# Mutating a helical minibinder against a tail terminator

The target was a tail terminator from environmental samples, possibly a single domain of it: MSRSGVLDRIDALLATVSDPAFTAIYRGEPLALGGTPALAFWMVGRTVDFLTLSDVSTTANFLIRAYFRVQTSADVRENLELDVWDAMVNIDTALRSDSDLAGNCTDTNIGTASAGYVELGGVAYRTVEIPYEVEIYGEVSIAP

The starting binder had 63 residues: DSLYYIIPYATRRFIERLADLLRRLRRARSPEEAAQVLDDIAYLFERFEKKMPRFEERLRRRQ

Structure prediction before any mutation:
């Protein structure tokens, strides 16, 4: 089980989502986007549970966020909400296809998707956010 | 052996997540919401069934 293997596999799963067709996947919270729709994922927290003095369970809490450009036309706004719905469903489906990230972790847990808005560099984006937990049993020292 | 503690821990986590999902099911306000929660329950069982044989295999290899 390796940290880079976890990130590589999440990236690969997200890359399988074809509707909407994402133009980029960022392995970190981006400060600006080169285009939309875009995906990003990053770790927002980490929990360590001690099972014994020497045995631990580690949970890496990721956030997965999809970004869509906000549009003012009513017809375009309706299509945007269908893209939001599709993203919620299809990202979830992709993540469910591999619950241990090709053996790079023990288990994963997909949280409840939510929709919102964020502003990056003065530009407003419609967003989908999915909490995503990656659980690794026996992880004591993973930072090189 | 760390597996002696890991299996009960994983079982407790499974029970906790199942209990949360069952509470969400009781609170579902539509057939669509209930169907989504049932899908989440099915997935939780699928994950548990995948995880436990891997722990058992690791235990056998240590012996």
């Amino acid at each position: 089980m390796s940290r880079s293997g976890v990130l590589d596999r999440i990236d690969a799963l997200l890359a399988t989502v074809s509707d909407p067709a994402f133009t980029a996947i960022y392995r970190g919270e981006p400060l600006a986007l080169g285009g939309t729709p875009a995906l990003a994922f990053w770790m927002v927290g980490r929990t360590v549970d001690f099972l014994t003095l020497s045995d631990v369970s580690t949970t890496a809490n990721f956030l997965i966020r999809a970004y869509f450009r906000v549009q003012t036309s009513a017809d375009v706004r309706e299509n945007l909400e269908l893209d939001v719905w599709d993203a919620m469903v299809n990202i979830d489906t992709a993540l469910r296809s591999d619950s241990d990230l090709a053996g790079n972790c023990t288990d994963t847990n997909i949280g409840t998707a939510s929709a919102g808005y964020v502003e990056l560099g003065g530009v407003a984006y419609r967003t989908v956010e999915i909490p995503y937990e990656v659980e690794i049993y026996g992880e004591v020292s993973i930072a090189p | 052996d760390s597996l002696y503690y890991i299996i009960p821990y994983a079982t407790r986590r499974f029970i906790e997540r199942l209990a949360d999902l069952l509470r969400r099911l009781r609170r579902a306000r539509s057939p669509e919401e209930a169907a989504q929660v049932l899908d989440d329950i099915a997935y939780l069982f699928e994950r548990f069934e995948k995880k436990m044989p891997r722990f058992e295999e690791r235990l056998r290899r240590r012996q």

The site centred on target strands carrying D49, S57, T106 to N109, E135 and Y137, bordered by helical R96 and by loops bearing L51, T52, D55 and D100. The binder's first helix lay across L51 and Y137, while its second faced R96, D100 and D107. All structures and binding effects described here were computed, not measured. Each mutant was compared with the parent, the best design up to that point, and all mutations were in the binder.

## 1. R47N/K51A

Here R47N/K51A lowered predicted binding. Both original side chains had formed salt bridges with target D107, and R47 had also hydrogen-bonded to target N109 and the T108 backbone. The mutant had no reliable pose, but losing two positive charges beside an aspartate was a plausible cause.

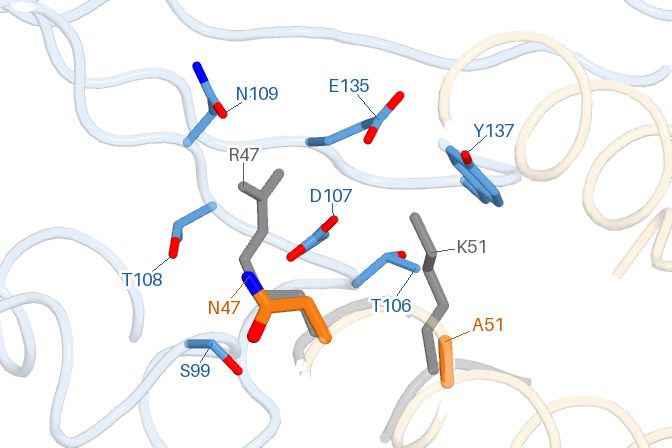
R47N/K51A overlaid on the parent's pose near target D107, T108 and N109, with old side chains gray, new ones orange and target residues blue. These views use one predicted model apiece and draw its polar contacts as dashes; the description keeps to bonds found in a majority of the models.

## 2. A10I/Q36S

If tested, A10I/Q36S would be expected to fall behind the parent. Binder A10 had rested against target Y137, whereas Q36 only grazed target R96. Isoleucine may have crowded the tyrosine, though the mutant's placement was too uncertain to show it.

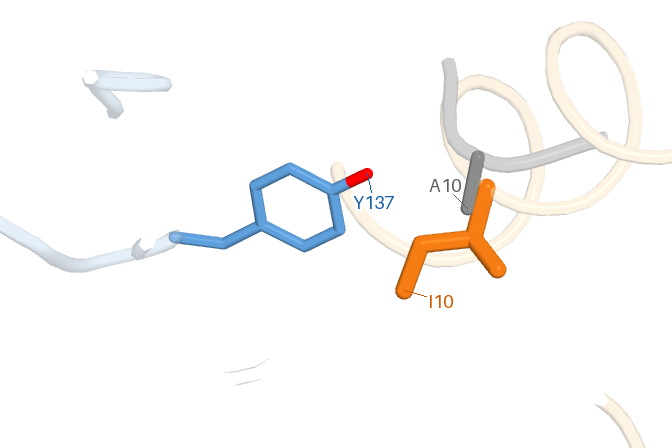
A10I beside target Y137.

## 3. A10K/K51R

The takeaway for A10K/K51R was that predicted binding deteriorated, with no convincing bound arrangement. Arginine preserved the charge facing target D107 but changed its shape, while lysine put a long, charged chain where a methyl had met target Y137. Either could have been responsible.

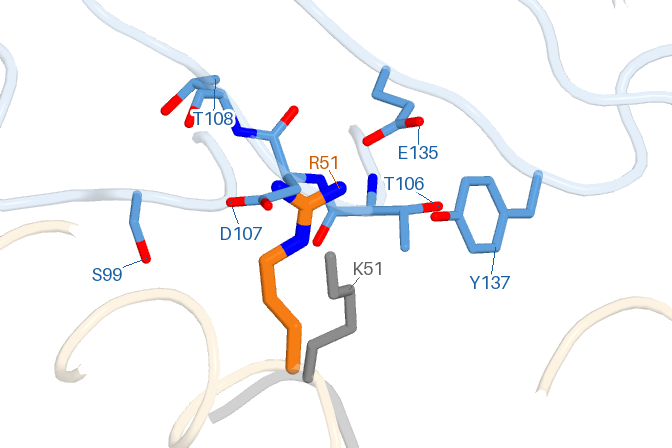
K51R overlaid on the parent's pose near target T106, D107 and Y137.

## 4. Y9H/R24T/R47N/F55K

Y9H/R24T/R47N/F55K left the binder's modelled hold looser. Y9 had hydrogen-bonded to target D49 and lain against L51, S57 and Y137, and binder F55 had covered target T106 and Y137. Both were replaced, along with R47, which bridged to target D107, and the peripheral R24. The pose was unresolved, and no single loss could be blamed.

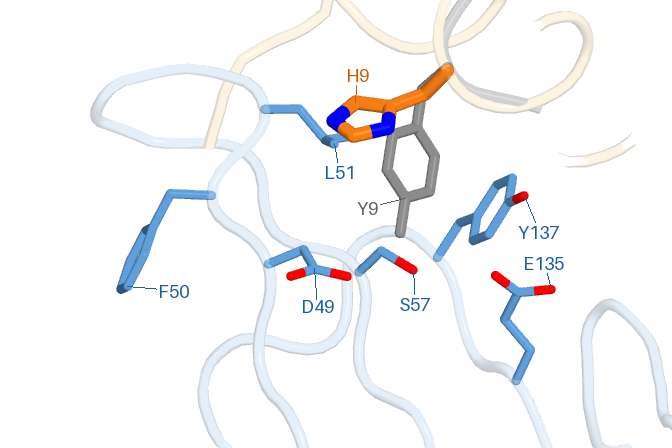
Y9H overlaid on the parent's pose near target D49, L51, S57 and Y137.

## 5. R17N/K50R/R54Y

R17N/K50R/R54Y made for a worse predicted binder, without a dependable pose. R17 had paired with target E133, and both K50 and R54 with target D100; R54 also hydrogen-bonded to the target's C105 backbone. Only position 50 stayed positive, probably a poorer match for this acidic surface.

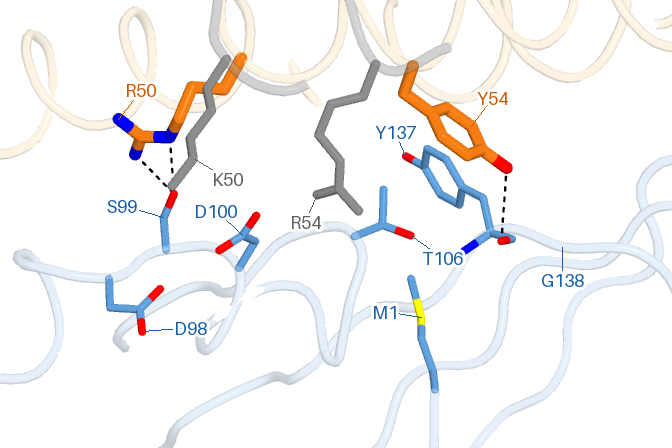
R54Y and K50R near target D98, S99 and D100.

## 6. Y9K/R54L/F55M

Here Y9K/R54L/F55M reduced computed binding. Leucine could not reproduce R54's salt bridge to target D100, and flexible chains replaced the two rings lying against target Y137. Both polar anchoring and packing may have suffered, although the mutant could not be placed with confidence.

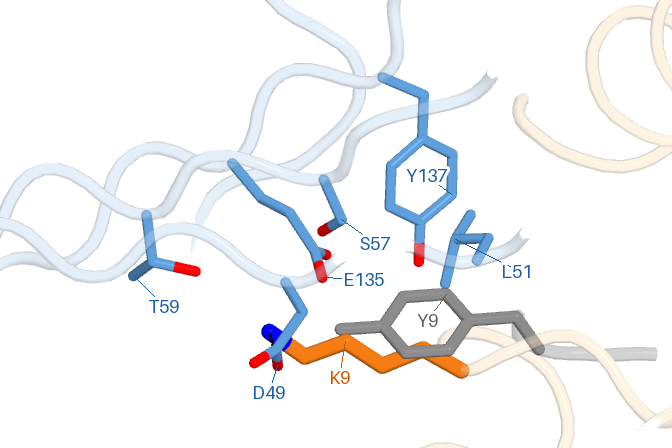
Y9K among target D49, L51, S57 and Y137.

## 7. S2R/I6L

S2R/I6L was predicted to come out ahead of the parent. S2 had simply touched target D55, whereas R2 added a salt bridge to it. L6 kept isoleucine's hydrophobic contacts with target L51 and Y137. The new charge pair was the visible difference, but leucine's shape may also have helped. This mutant became the parent.

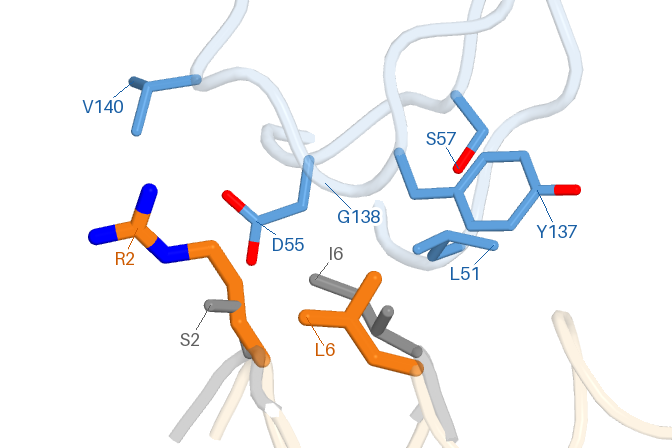
I6L and S2R beside target L51, D55 and Y137.

## 8. R2S/L6R/R13K

For R2S/L6R/R13K, the upshot was a steep decline in predicted binding and no settled pose. Serine gave up the bridge to target D55, and lysine shortened the side chain paired with target E135. Arginine at position 6 brought charge to the target's L51/Y137 patch, where shedding water would probably be costly.

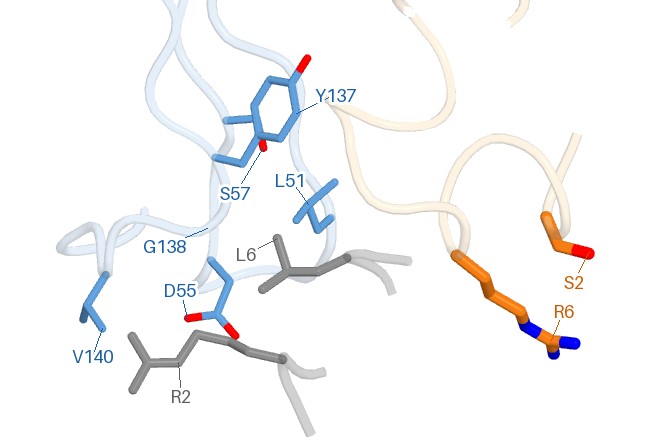
L6R and R2S overlaid on the parent's pose near target L51, D55 and Y137.

## 9. Y4L/D20P/R47K/R58E

Y4L/D20P/R47K/R58E tightened the modelled hold. K47 retained arginine's salt bridge to target D107 and its hydrogen bonds to N109 and the T108 backbone, so an amine could evidently serve there. Binder Y43 gained a hydrogen bond to the target's R96 backbone. The other three positions had no persistent target contact before or after, leaving the gain only partly explained. All four mutations were carried forward, even the proline within a helix.

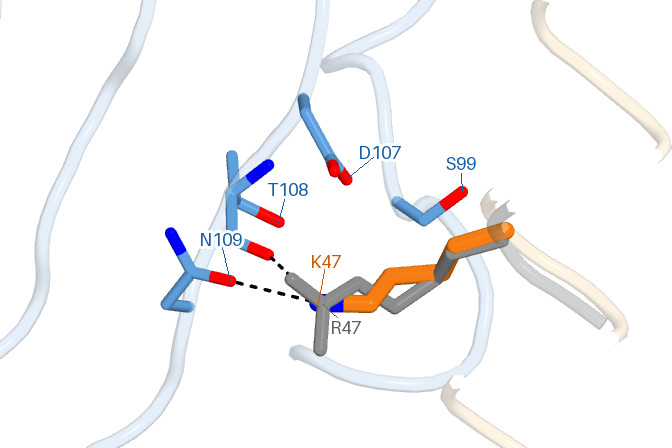
R47K beside target S99, D107, T108 and N109.

## 10. Y5S/K51H/R54N

Y5S/K51H/R54N made the design a much poorer predicted binder, with no trustworthy pose. Y5 had leaned on target T52, while K51 and R54 had bridged to target D107 and D100, respectively. The shorter, largely neutral replacements probably sacrificed contacts on both helices at once.

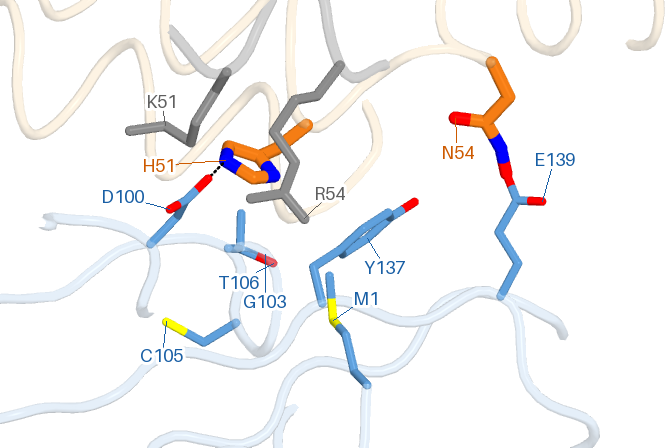
K51H and R54N near target D100, C105 and T106.

## 11. L3I/I15A

Here L3I/I15A kept predicted binding about steady. Neither position in the first helix engaged the target consistently, with either side chain, which fitted the lack of effect. The parent was retained.

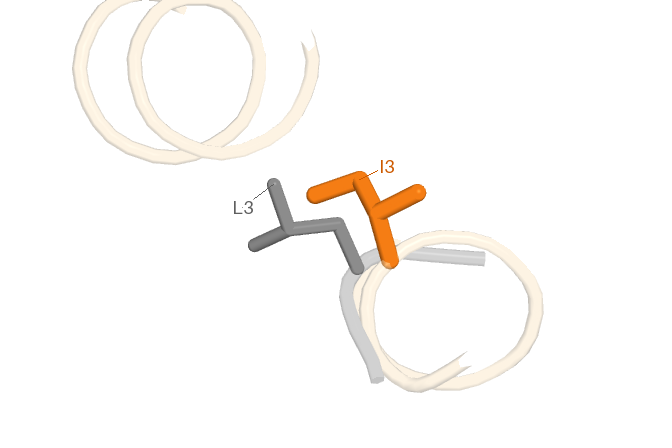
L3I, with no target residue close enough to draw.

## 12. A10R/Y43M/K47Y

In a test, A10R/Y43M/K47Y would be expected to trail the parent badly. It removed the tyrosine hydrogen-bonded to the target's R96 backbone and the lysine paired with target D107. It also enlarged position 10 beside target Y137. As with isoleucine and lysine there, no clear pose emerged, suggesting limited room, though none of those mutations was made alone.

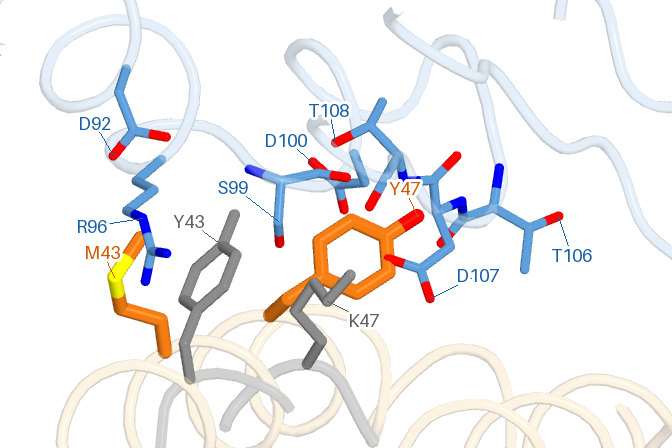
K47Y and Y43M overlaid on the parent's pose near target R96, S99 and D107.

## 13. D1N/R17K

The takeaway for D1N/R17K was that computed binding held roughly level. R17 had bridged to target E133 and E135; K17 instead paired with target D107 and E135 and hydrogen-bonded to N109. Binder Y5 picked up contacts with target L51 and D55, and position 1 stayed unengaged. This looked like an even exchange, and the parent was kept.

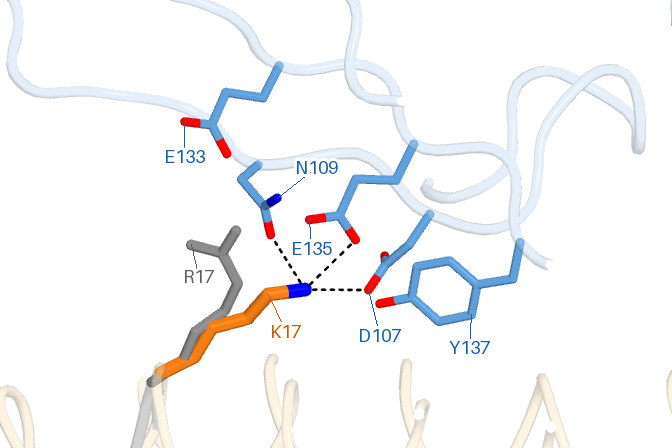
R17K among target D107, N109, E133 and E135.

## 14. L6N/R17P/F48Y/R62Q

L6N/R17P/F48Y/R62Q left the predicted grip far looser and the pose undetermined. Asparagine replaced a hydrophobic contact with target Y137. Proline removed the charge paired with target E133 and E135, and may have distorted the first helix. Binder F48 and R62 had made no lasting target contacts.

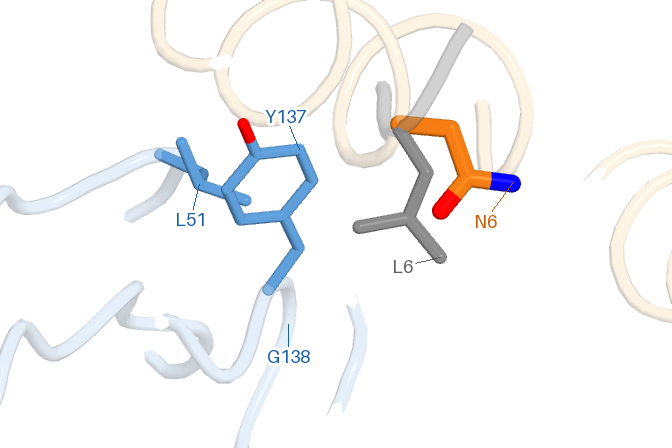
L6N overlaid on the parent's pose near target L51, Y137 and G138.

## 15. R17L/K51R

R17L/K51R gave a far worse binder in the prediction, with no credible placement. Leucine could not replace R17's salt bridges to the target glutamates, and arginine may have fitted less well than K51 against target T106, D107 and Y137. Their effects could not be separated.

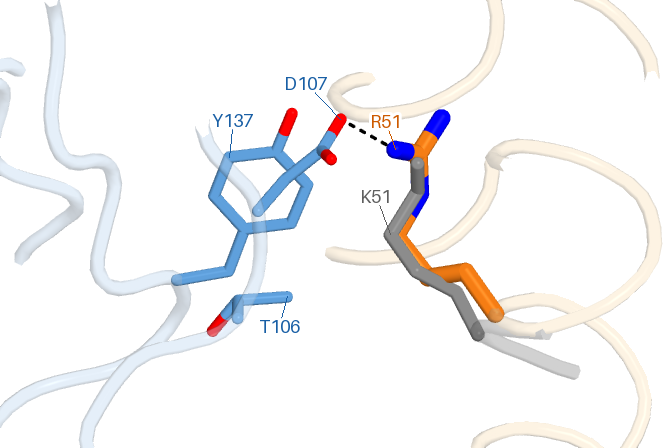
K51R beside target T106, D107 and Y137.

## 16. R17K/K51I

Here R17K/K51I raised predicted binding. I51 gave up lysine's bridge to target D107 and its contact with Y137, but still lay against T106 and D107. Binder K17 again traded target E133 for D107, keeping E135 and hydrogen-bonding to N109. Elsewhere, R2 regained its bridge to target D55, R13 settled against target Y137, and F55 lost touch with target T106.

R17K had been neutral alongside D1N, which pointed to I51 or the combination. Perhaps K17 satisfied the charge on D107, freeing position 51 for nonpolar packing. This mutant became the parent.

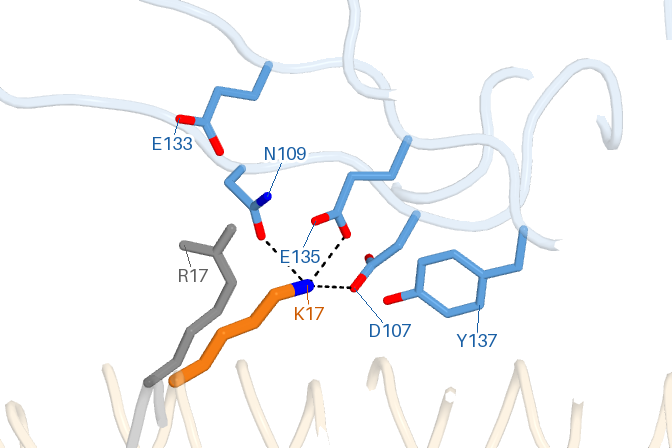
R17K near target D107, N109, E133 and E135.

## 17. I15A/L44E/P53G

I15A/L44E/P53G was predicted to outperform the parent, a result the contacts did not explain. None of the original residues had steadily touched the target, and E44 placed a negative charge near target D107. Binder R2 also lost its bridge to target D55, and F55 its contact with target Y137. Removing a proline might have relaxed the second helix, but that was conjecture. All three mutations were kept.

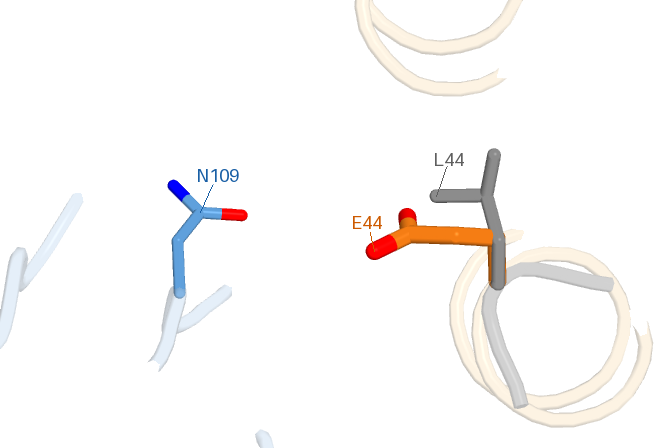
L44E near target N109.

## 18. R13Q/D40V

With R13Q/D40V, the upshot was weaker modelled binding. Q13 still rested on target Y137 but lost arginine's salt bridge to E135. V40 made no regular contact where aspartate had paired with target R96. At least one of these charge pairs probably mattered.

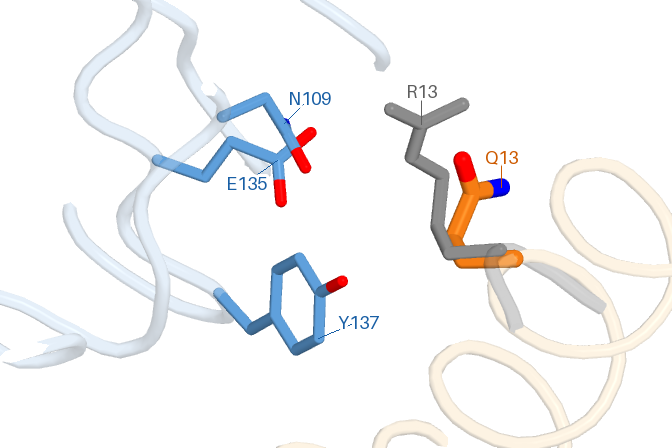
R13Q beside target N109, E135 and Y137.

## 19. L6W/K17S

L6W/K17S left the computed hold much looser. L6 had touched only target Y137, whereas tryptophan also reached L51, D55, V56, S57 and G138. S17, however, lost lysine's links to target D107, E135 and N109. Binder Y9 and Y43 gained some contacts, but Y43 lost its hydrogen bond to the target's R96 backbone and R13 left target Y137. Either the extra packing could not repay the polar losses, or the bulky ring was itself disruptive. The parent stood.

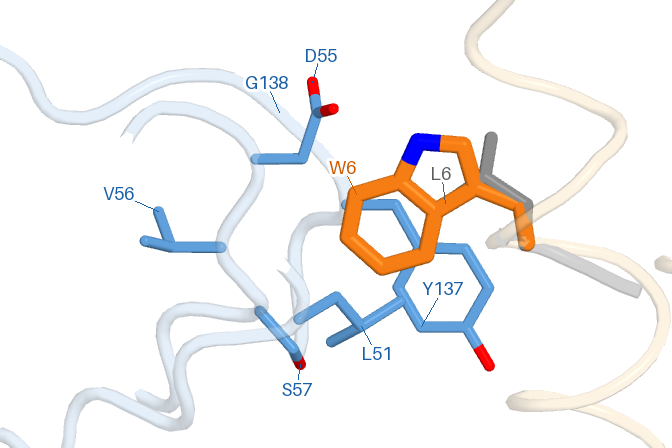
L6W among target L51, D55, V56, S57, Y137 and G138.

## The resulting design and the target's preferences

The best design was mutant 17, predicted to bind far better than the start. It carried S2R/Y4L/I6L/I15A/R17K/D20P/L44E/R47K/K51I/P53G/R58E and had a confidently modelled interface.

Its sequence was: DRLLYLIPYATRRFAEKLAPLLRRLRRARSPEEAAQVLDDIAYEFEKFEKIMGRFEEELRRRQ

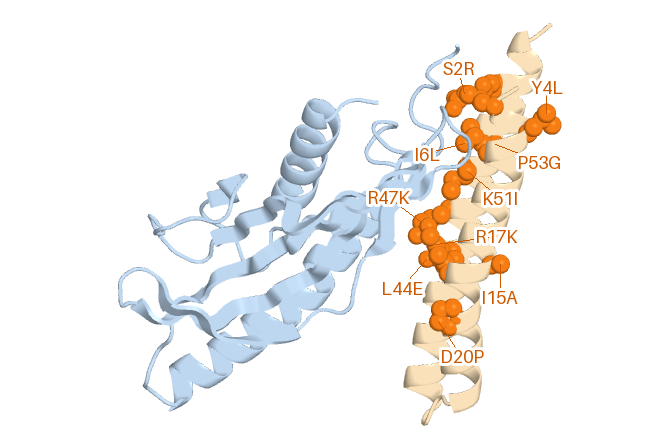
The whole final complex, with the target pale blue, the binder pale orange and side chains that differ from the start as orange spheres.

The predictions favored positive side chains matched to the target's acids: binder R13 to E135, K17 to D107 and E135, K47 to D107, and K50 and R54 to D100. K47 and R54 also hydrogen-bonded to the target backbone, as did R2, which ended up at target G138. Target R96 called for the opposite charge, supplied by binder D40, with Y43 packed alongside.

Around target Y137, the favored binder residues were a medium-sized hydrophobe at 6, a small alanine at 10, and a tyrosine at 9 that also hydrogen-bonded to target D49. Position 51 could be nonpolar, at least with K17 present. The predictions argued against enlarging position 10, placing polar or very bulky residues at 6, and removing the positive charge at 13, 17, 47 or 54. Because every mutant combined mutations, each of these preferences remained an inference.